The target is a WhiB family transcriptional regulator from Kocuria, possibly a single domain of it: MSGGHDRLLRKLEEIQRQAPQAIPCRSSNSTAWITGTPQDTWYAQARCQSCPARIACATYAVDAREPAGVWGGLTPKERASLTTQRRRAELTKKEAAA

The starting binder is an antibody Fv: VH: QVQLVQSGAEVKKPGSSVKVSCKASGGIYGNYAISWVRQAPGQGLEWMGWIFPMLDIPNYAQKFQGRVIITADESSNTAYMELNSLKSEDTAVYYCAKEPLYSYDGGKTHYVKDLDIWGQGTMVTVSS VL: DIVLTQTPLSLPVSLGDQASISCRSSQSLLDSDGDTYLHWYLQKPGQSPKLLIYKVSNRFSGVPDRFSGSGSGTDFTLKISRVEAEDLGVYFCSQTDDDDDITFGAGTKLELK

Folding the sequences together gives this model.
Amino acid sequence: MSGGHDRLLRKLEEIQRQAPQAIPCRSSNSTAWITGTPQDTWYAQARCQSCPARIACATYAVDAREPAGVWGGLTPKERASLTTQRRRAELTKKEAAA
Amino acid sequence: QVQLVQSGAEVKKPGSSVKVSCKASGGIYGNYAISWVRQAPGQGLEWMGWIFPMLDIPNYAQKFQGRVIITADESSNTAYMELNSLKSEDTAVYYCAKEPLYSYDGGKTHYVKDLDIWGQGTMVTVSS
Amino acid sequence: DIVLTQTPLSLPVSLGDQASISCRSSQSLLDSDGDTYLHWYLQKPGQSPKLLIYKVSNRFSGVPDRFSGSGSGTDFTLKISRVEAEDLGVYFCSQTDDDDDITFGAGTKLELK
Repeated sequence: MSGGHDRLLRKLEEIQRQAPQAIPCRSSNSTAWITGTPQDTWYAQARCQSCPARIACATYAVDAREPAGVWGGLTPKERASLTTQRRRAELTKKEAAA
Repeated sequence: QVQLVQSGAEVKKPGSSVKVSCKASGGIYGNYAISWVRQAPGQGLEWMGWIFPMLDIPNYAQKFQGRVIITADESSNTAYMELNSLKSEDTAVYYCAKEPLYSYDGGKTHYVKDLDIWGQGTMVTVSS
Repeated sequence: DIVLTQTPLSLPVSLGDQASISCRSSQSLLDSDGDTYLHWYLQKPGQSPKLLIYKVSNRFSGVPDRFSGSGSGTDFTLKISRVEAEDLGVYFCSQTDDDDDITFGAGTKLELK
């Protein structure tokens, strides 16, 4: 269980209390974020662009290495690429400091 | 429609640093990276690195490791490239460019890794 | 690093000619995902480069159909079926590798005879 997941959920709940319909993945078409079909993926990515939690959601999913679904407008493939580049950047910092 | 507008030309002495800015209309925190590419006078294009601003993830070309720092600032929608320990060989036009993670074509999402929109360029002259 | 070799470095033409530009890679550009991230850019005099062709053969938005790209593995070609004055400038190929590092060819200058 990730403390990051709980922090994300608390942030989503706070936003929804202030703006109940602001989080598109918690709408009536929420399955589009998880089915993985090309049409659903495009729809979910587009709707995430206006989400007030987009950055928090994407940050969590990359950090936690979520294996599936659209998080913060990012697909699993996009998140895997970014995870690789973050690790590369961290290794470069360690080499420079040594 | 993202547009990239860069800071003005600079003249620098060897050993100093330069920091070039790249302002993205419509926001810097989209699902794209900002790449930096330079071009010495009469020469070809040389990639320096990129940043994915939304998650603050940089990537640097090996040639520039330790000399280049690429950052982004959401409040001003601006990416920055700082090049340290300048030499005369660093005289070039410096471009920023948008590198989308994916493109939508034919009803499908495609991974593309190209540079689709470029800034106007910033001339940096390093002379003693 | 992957090296891209463009030939010719200078290509003199008359308007209306066909033109063909080669880009050869020091190693296969076939990515592990089955795609090839080989792109072509045109830089007109005094301008920034502009994306022309992405992923070998796909024309970017607004690019005329007289431009076509082809190739696989290590050998790639950009063709212009009928050169127009607006096509003059320097053409660069690029590749993006598995580590998201980008390299460019040295460029091919398309110019009038």

Residues are numbered sequentially along each chain, without an antibody numbering scheme. Every structure and outcome here is a computed prediction, with no laboratory measurement behind it.

The site is mostly helical. Heavy-chain CDR-H2 covers a largely nonpolar patch formed by the target's I55, A58, T59, V62, L74 and L82, while CDR-H1 sits beside R54. CDR-H3 reaches from the target's P38 and W42 across to K77, E78 and S81. Light-chain aspartates meet the target's K77, S81, Q85 and R88.

## Variant 1: heavy-chain Y104F/D114V

This pair is predicted to bind worse than the start. Heavy-chain Y104 lies against the target's W42, whereas D114 has no consistent target contact. One swap removes a hydroxyl, and the other removes a charge at the base of CDR-H3, which could alter the loop's shape. The variant cannot be placed reliably, so neither explanation can be checked.

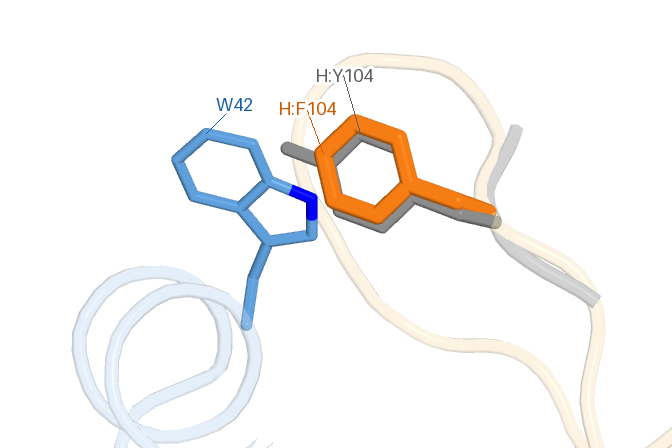
Heavy-chain Y104F beside target W42, with the old side chain gray, the new one orange and target residues blue. The close-ups each come from a single predicted structure, whose polar contacts are dashed; the description keeps to bonds found in a majority of the models.

## Variant 2: heavy-chain F52L/L101M

The result is a poorer predicted binder. In the starting design, heavy-chain F52 rests on the target's L82 and L101 on E78. Both replacements are hydrophobic, but leucine lacks the flat ring and methionine is more flexible. Shape may therefore matter here, although no dependable pose emerges to show it.

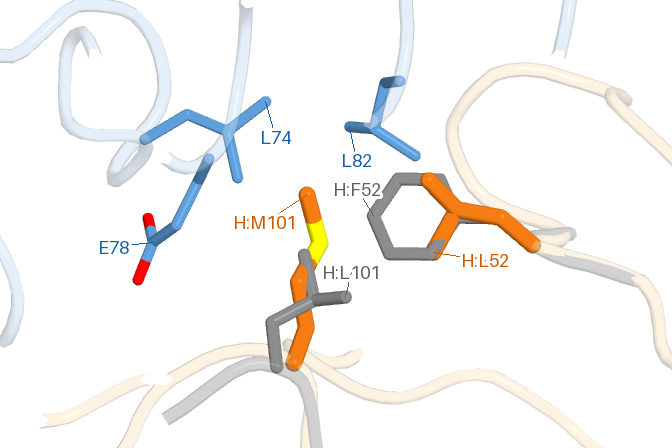
Heavy-chain F52L/L101M laid onto the earlier design's pose, with target L74, E78 and L82.

## Variant 3: heavy-chain M54D/I57W

These swaps rank far worse, and the binding mode becomes uncertain. Heavy-chain M54 normally covers the target's I55 and L74, and I57 fits against L82, Q85 and R86. Aspartate brings charge to a nonpolar surface, while tryptophan needs much more room than isoleucine. Either could be responsible.

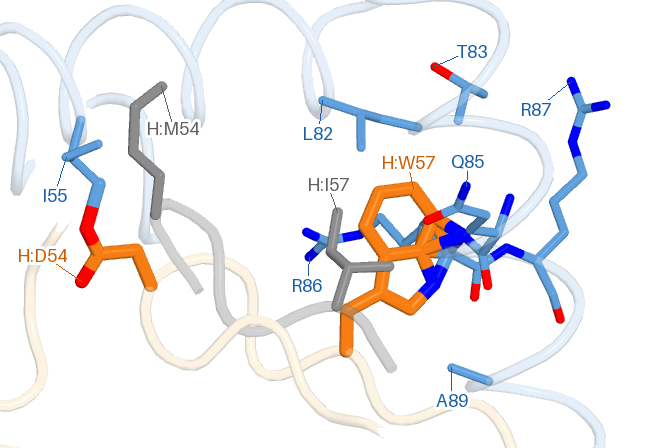
Heavy-chain M54D/I57W among target residues including I55, L82, Q85 and R86.

## Variant 4: heavy-chain L55D

This single swap is predicted to be strongly deleterious. Heavy-chain L55 nestles against the target's A58, T59 and V62, and its backbone hydrogen-bonds to R86. With aspartate, no convincing complex forms. The likely reason is that a carboxylate must shed water to enter this patch and gets little in return. The starting design remains the best so far.

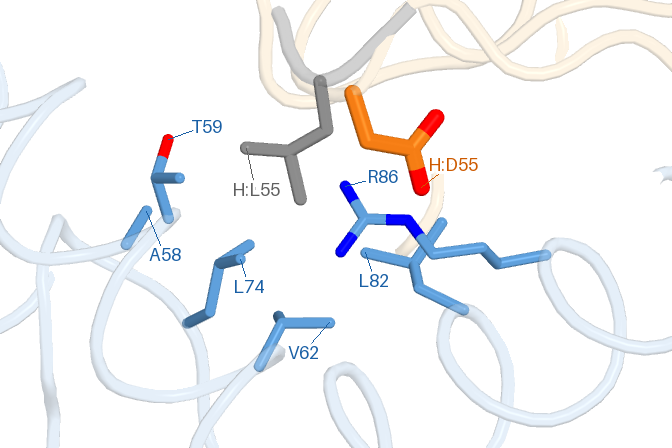
Heavy-chain L55D laid onto the earlier design's pose, near target A58, T59, V62 and R86.

## Variant 5: heavy-chain Y29F/K108E

The variant ranks worse. Heavy-chain Y29 touches the target's I55 and hydrogen-bonds to R54 through its backbone, while K108 leans on P38. Phenylalanine could in principle keep both of tyrosine's contacts, making the charge reversal a plausible suspect. With two swaps and no trustworthy pose, that remains a guess.

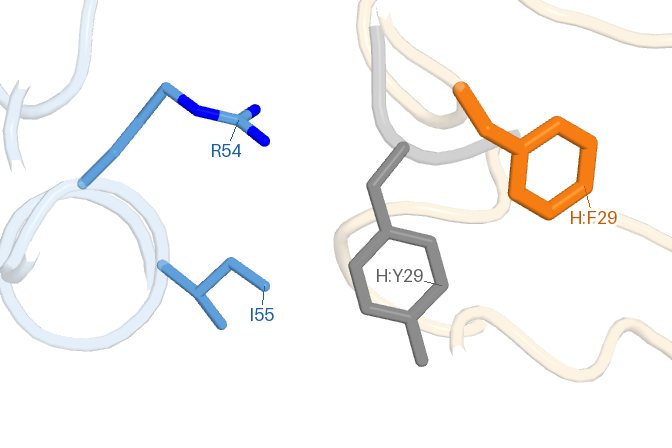
Heavy-chain Y29F with target R54 and I55.

## Variant 6: heavy-chain Y102V/T109S

This combination is predicted to bind better and becomes the best design so far. Heavy-chain T109 only grazes the target's T41, W42 and Q45, but serine settles against T41 and W42 and hydrogen-bonds to Q45. Dropping threonine's methyl group may let the loop approach more closely.

Meanwhile, valine at heavy-chain 102 gives up most of tyrosine's contact with the target's Q45 and E78. Heavy-chain M54 also loses target L74, and L55 loses A58. The new contacts point toward serine as the helpful swap, but it is not tested alone.

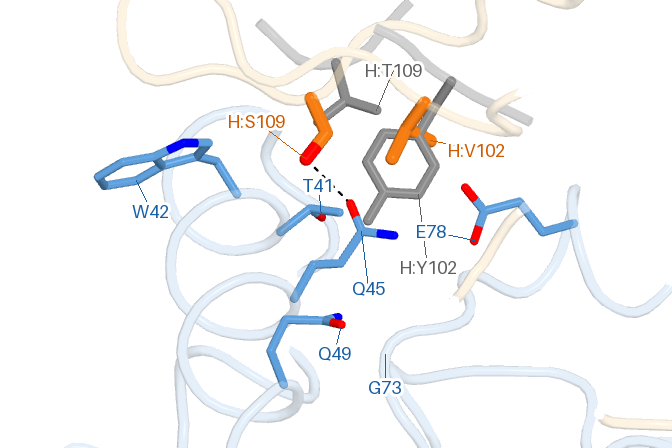
Heavy-chain Y102V/T109S near target T41, W42, Q45 and E78.

## Variant 7: heavy-chain L55F

The swap is predicted to be neutral and is not kept. Phenylalanine retains leucine's contacts with the target's T59 and V62 and adds A58 and L82, but the backbone bond to R86 disappears and the binder shifts. Heavy-chain E74 gains a salt bridge to target R54, while heavy-chain N31 trades its hydrogen bond to R54 for one to E78. Heavy-chain Y29 and I57 lose contact with target I55 and L82, respectively. The patch seems to accept a larger hydrophobe, with gains and losses roughly cancelling.

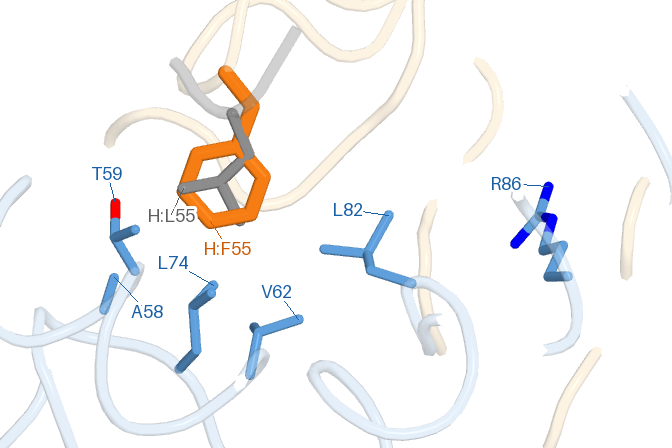
Heavy-chain L55F among target A58, T59, V62, L74, L82 and R86.

## Variant 8: heavy-chain N31D/G107R

Together these make a much poorer predicted binder, with no well-defined pose. In the best design so far, heavy-chain N31 hydrogen-bonds to the target's R54 and the backbone of G73, and touches L74. Aspartate might suit R54, but it cannot donate hydrogen bonds as asparagine does. Heavy-chain G107 skims the target's P38, Q39 and W42, where arginine could crowd the interface or restrict the loop.

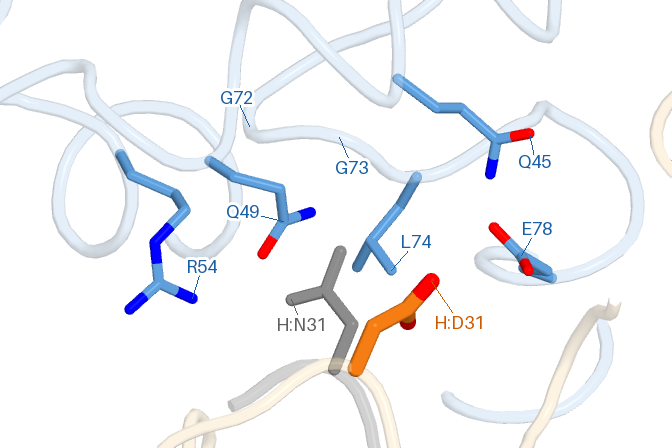
Heavy-chain N31D near target R54, G72, G73 and L74.

## Variant 9: heavy-chain L55R with light-chain D100E

The pair ranks far worse. Arginine replaces the leucine lying against the target's T59 and V62, bringing positive charge close to target R86. Light-chain D100 hydrogen-bonds to the target's S81, and glutamate's extra length could disturb that geometry. The model finds no reliable arrangement, so both explanations are tentative.

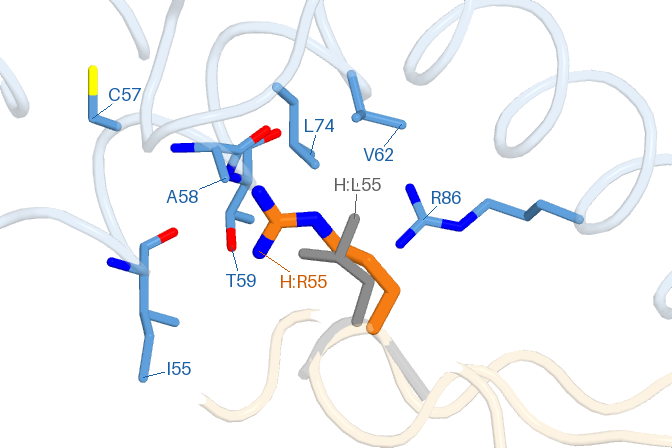
Heavy-chain L55R laid onto the earlier design's pose, near target A58, T59, V62 and R86.

## Variant 10: heavy-chain L55R/S109T

This variant is predicted to bind far worse, and its placement is unresolved. Restoring threonine at heavy-chain 109 may sacrifice serine's fit against the target's T41, W42 and Q45, but the starting design accommodates threonine. Arginine is common to this variant and the previous one. Together with L55D, that suggests the surface around target T59 and V62 tolerates neither charge.

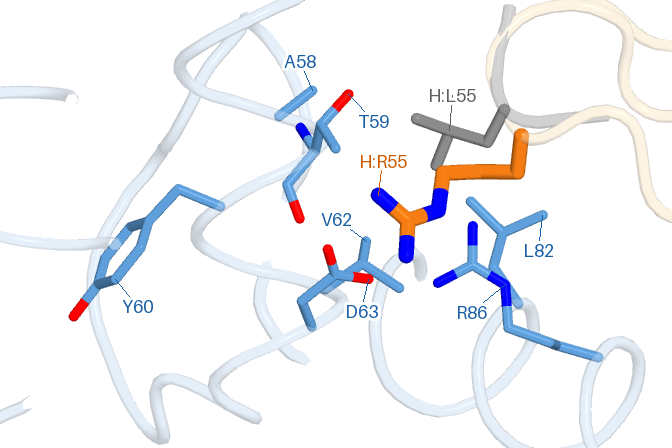
Heavy-chain L55R laid onto the earlier design's pose, with target residues including T59, V62, D63 and R86.

## Variant 11: heavy-chain V102Y with light-chain D100N

These swaps are predicted to bind far better, and both are carried forward alongside heavy-chain S109. The restored tyrosine lies across the target's Q45 and E78, which valine hardly reaches, and hydrogen-bonds to Q49. A ring with a polar tip suits these long, polar side chains.

Light-chain N100 loses aspartate's bond to target S81 and only brushes Q85, though removing a charge from an acidic loop could help. Elsewhere, heavy-chain L101 gains contact with target L82 and N59 with R88, while L55 loses its backbone bond to R86 and P58 leaves A89. Neither swap can take sole credit.

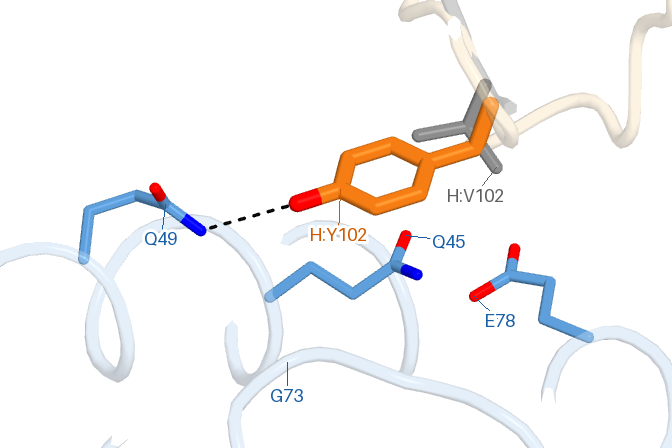
Heavy-chain V102Y with target Q45, Q49, G73 and E78.

## Variant 12: heavy-chain Y29K/Y102R

The prediction is that this pair is strongly deleterious. Lysine at heavy-chain 29 keeps the contact with target I55 and the backbone bond to R54, although it puts a positive charge near that arginine. Arginine at heavy-chain 102 lies against the target's T75 and E78, abandoning Q45 and Q49. Heavy-chain N31 also loses its contacts with target R54, G72 and L74. The damage may thus extend beyond the swapped positions.

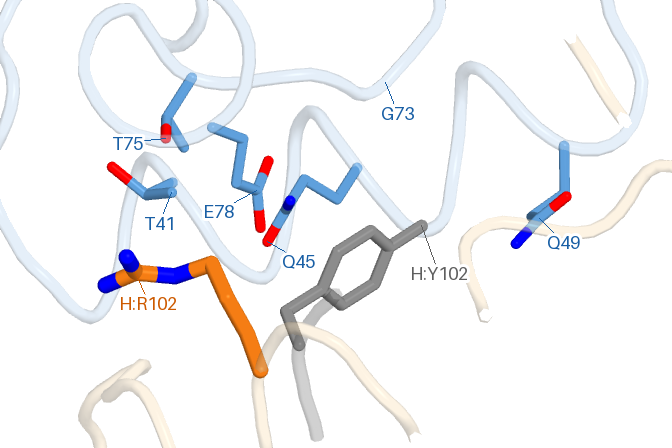
Heavy-chain Y102R near target Q45, Q49, T75 and E78.

## Variant 13: heavy-chain Y111S with light-chain D101T

This design ranks far worse. Heavy-chain Y111 spans the target's K77 and E78 and hydrogen-bonds to S81, while light-chain D101 forms a salt bridge with R88. Neither replacement holds a lasting target contact. Serine keeps a hydroxyl but probably lacks the reach, and threonine lacks the charge. How the cost divides between them is unknown.

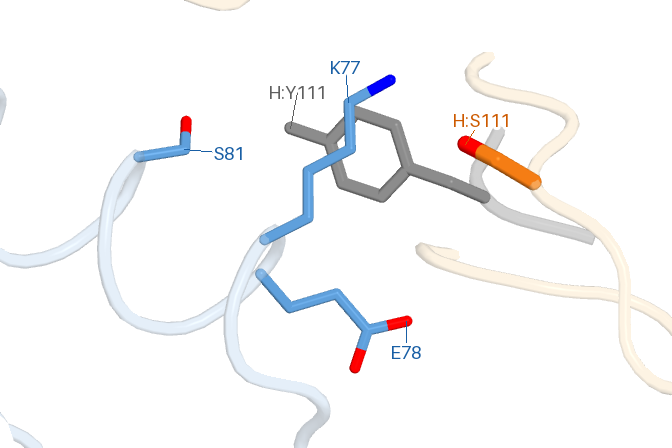
Heavy-chain Y111S with target K77, E78 and S81.

## Variant 14: heavy-chain N31R with light-chain Y37L

A much poorer predicted binder results. Arginine at heavy-chain 31 touches the target's Q45 and L74 but loses asparagine's hydrogen bonds to R54 and the G72 backbone. It is probably too long for that network, and may repel R54. Light-chain Y37 has only a faint contact with target K77, which leucine loses. Farther away, backbone bonds from heavy-chain S109 to target P38 and from Y60 to R88 also disappear.

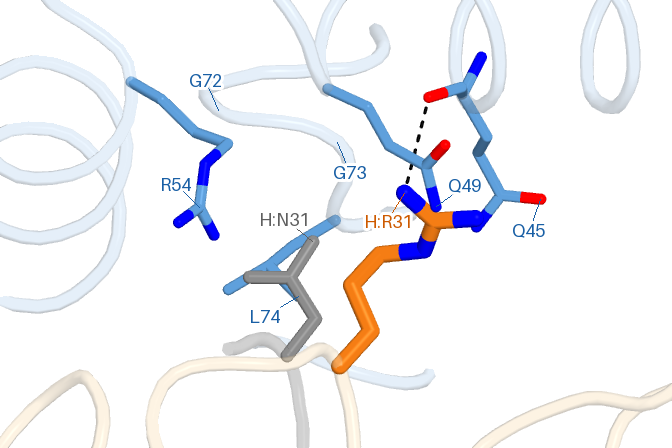
Heavy-chain N31R near target Q45, R54, G72 and L74.

## Variant 15: heavy-chain Y104F

On its own, this swap is predicted to be beneficial, and it is kept. Tyrosine contacts the target's W42, whereas phenylalanine also reaches Q45 and A46. Without the hydroxyl, the ring may sit more snugly against the helix. The same swap appears in variant 1, so the loss there may come from D114V, although the surrounding sequence also differs.

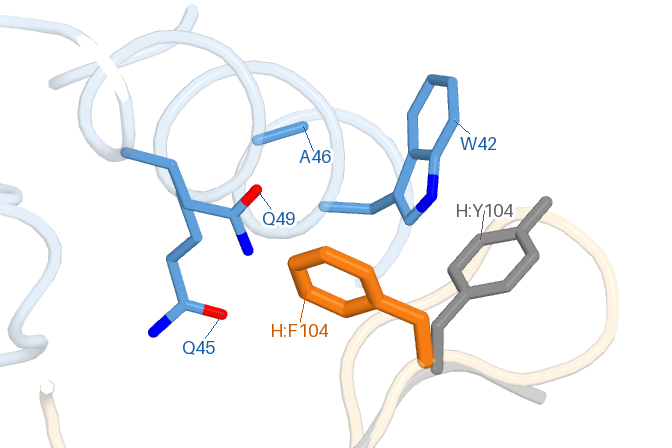
Heavy-chain Y104F with target W42, Q45, A46 and Q49.

## What the predictions favor

The best design overall carries heavy-chain Y104F/T109S and light-chain D100N. It ranks far better than the start and has a confidently modelled interface: VH: QVQLVQSGAEVKKPGSSVKVSCKASGGIYGNYAISWVRQAPGQGLEWMGWIFPMLDIPNYAQKFQGRVIITADESSNTAYMELNSLKSEDTAVYYCAKEPLYSFDGGKSHYVKDLDIWGQGTMVTVSS VL: DIVLTQTPLSLPVSLGDQASISCRSSQSLLDSDGDTYLHWYLQKPGQSPKLLIYKVSNRFSGVPDRFSGSGSGTDFTLKISRVEAEDLGVYFCSQTDDDNDITFGAGTKLELK

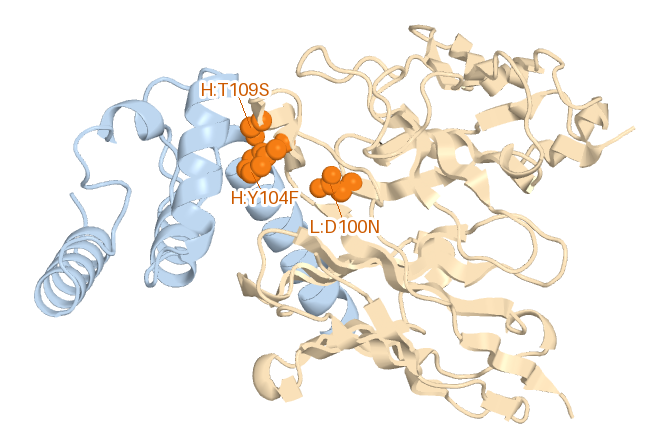
The whole final complex, with the target pale blue, the binder pale orange and side chains that differ from the start as orange spheres.

The predictions favor a hydrophobic CDR-H2, with heavy-chain F52, M54, L55 and I57 covering the target's I55, T59, V62 and L82. Position 55 has the clearest evidence: leucine or phenylalanine fits, and charge is best avoided.

In CDR-H3, they favor phenylalanine at heavy-chain 104 against target W42 and A46. Less certainly, because these swaps come in pairs, they favor a small serine at 109 near Q45, tyrosine at 102 across Q45 and E78, and tyrosine at 111 reaching S81.

Among the polar contacts, the preferred design keeps a neutral asparagine at heavy-chain 31 beside target R54, and light-chain D33 and D101 opposite K77 and R88. Light-chain 100 does not appear to need its charge. Variants that put a charge at heavy-chain 31, 54, 55 or 102, or strip the Y111 ring and D101 salt bridge together, are all predicted to bind far worse.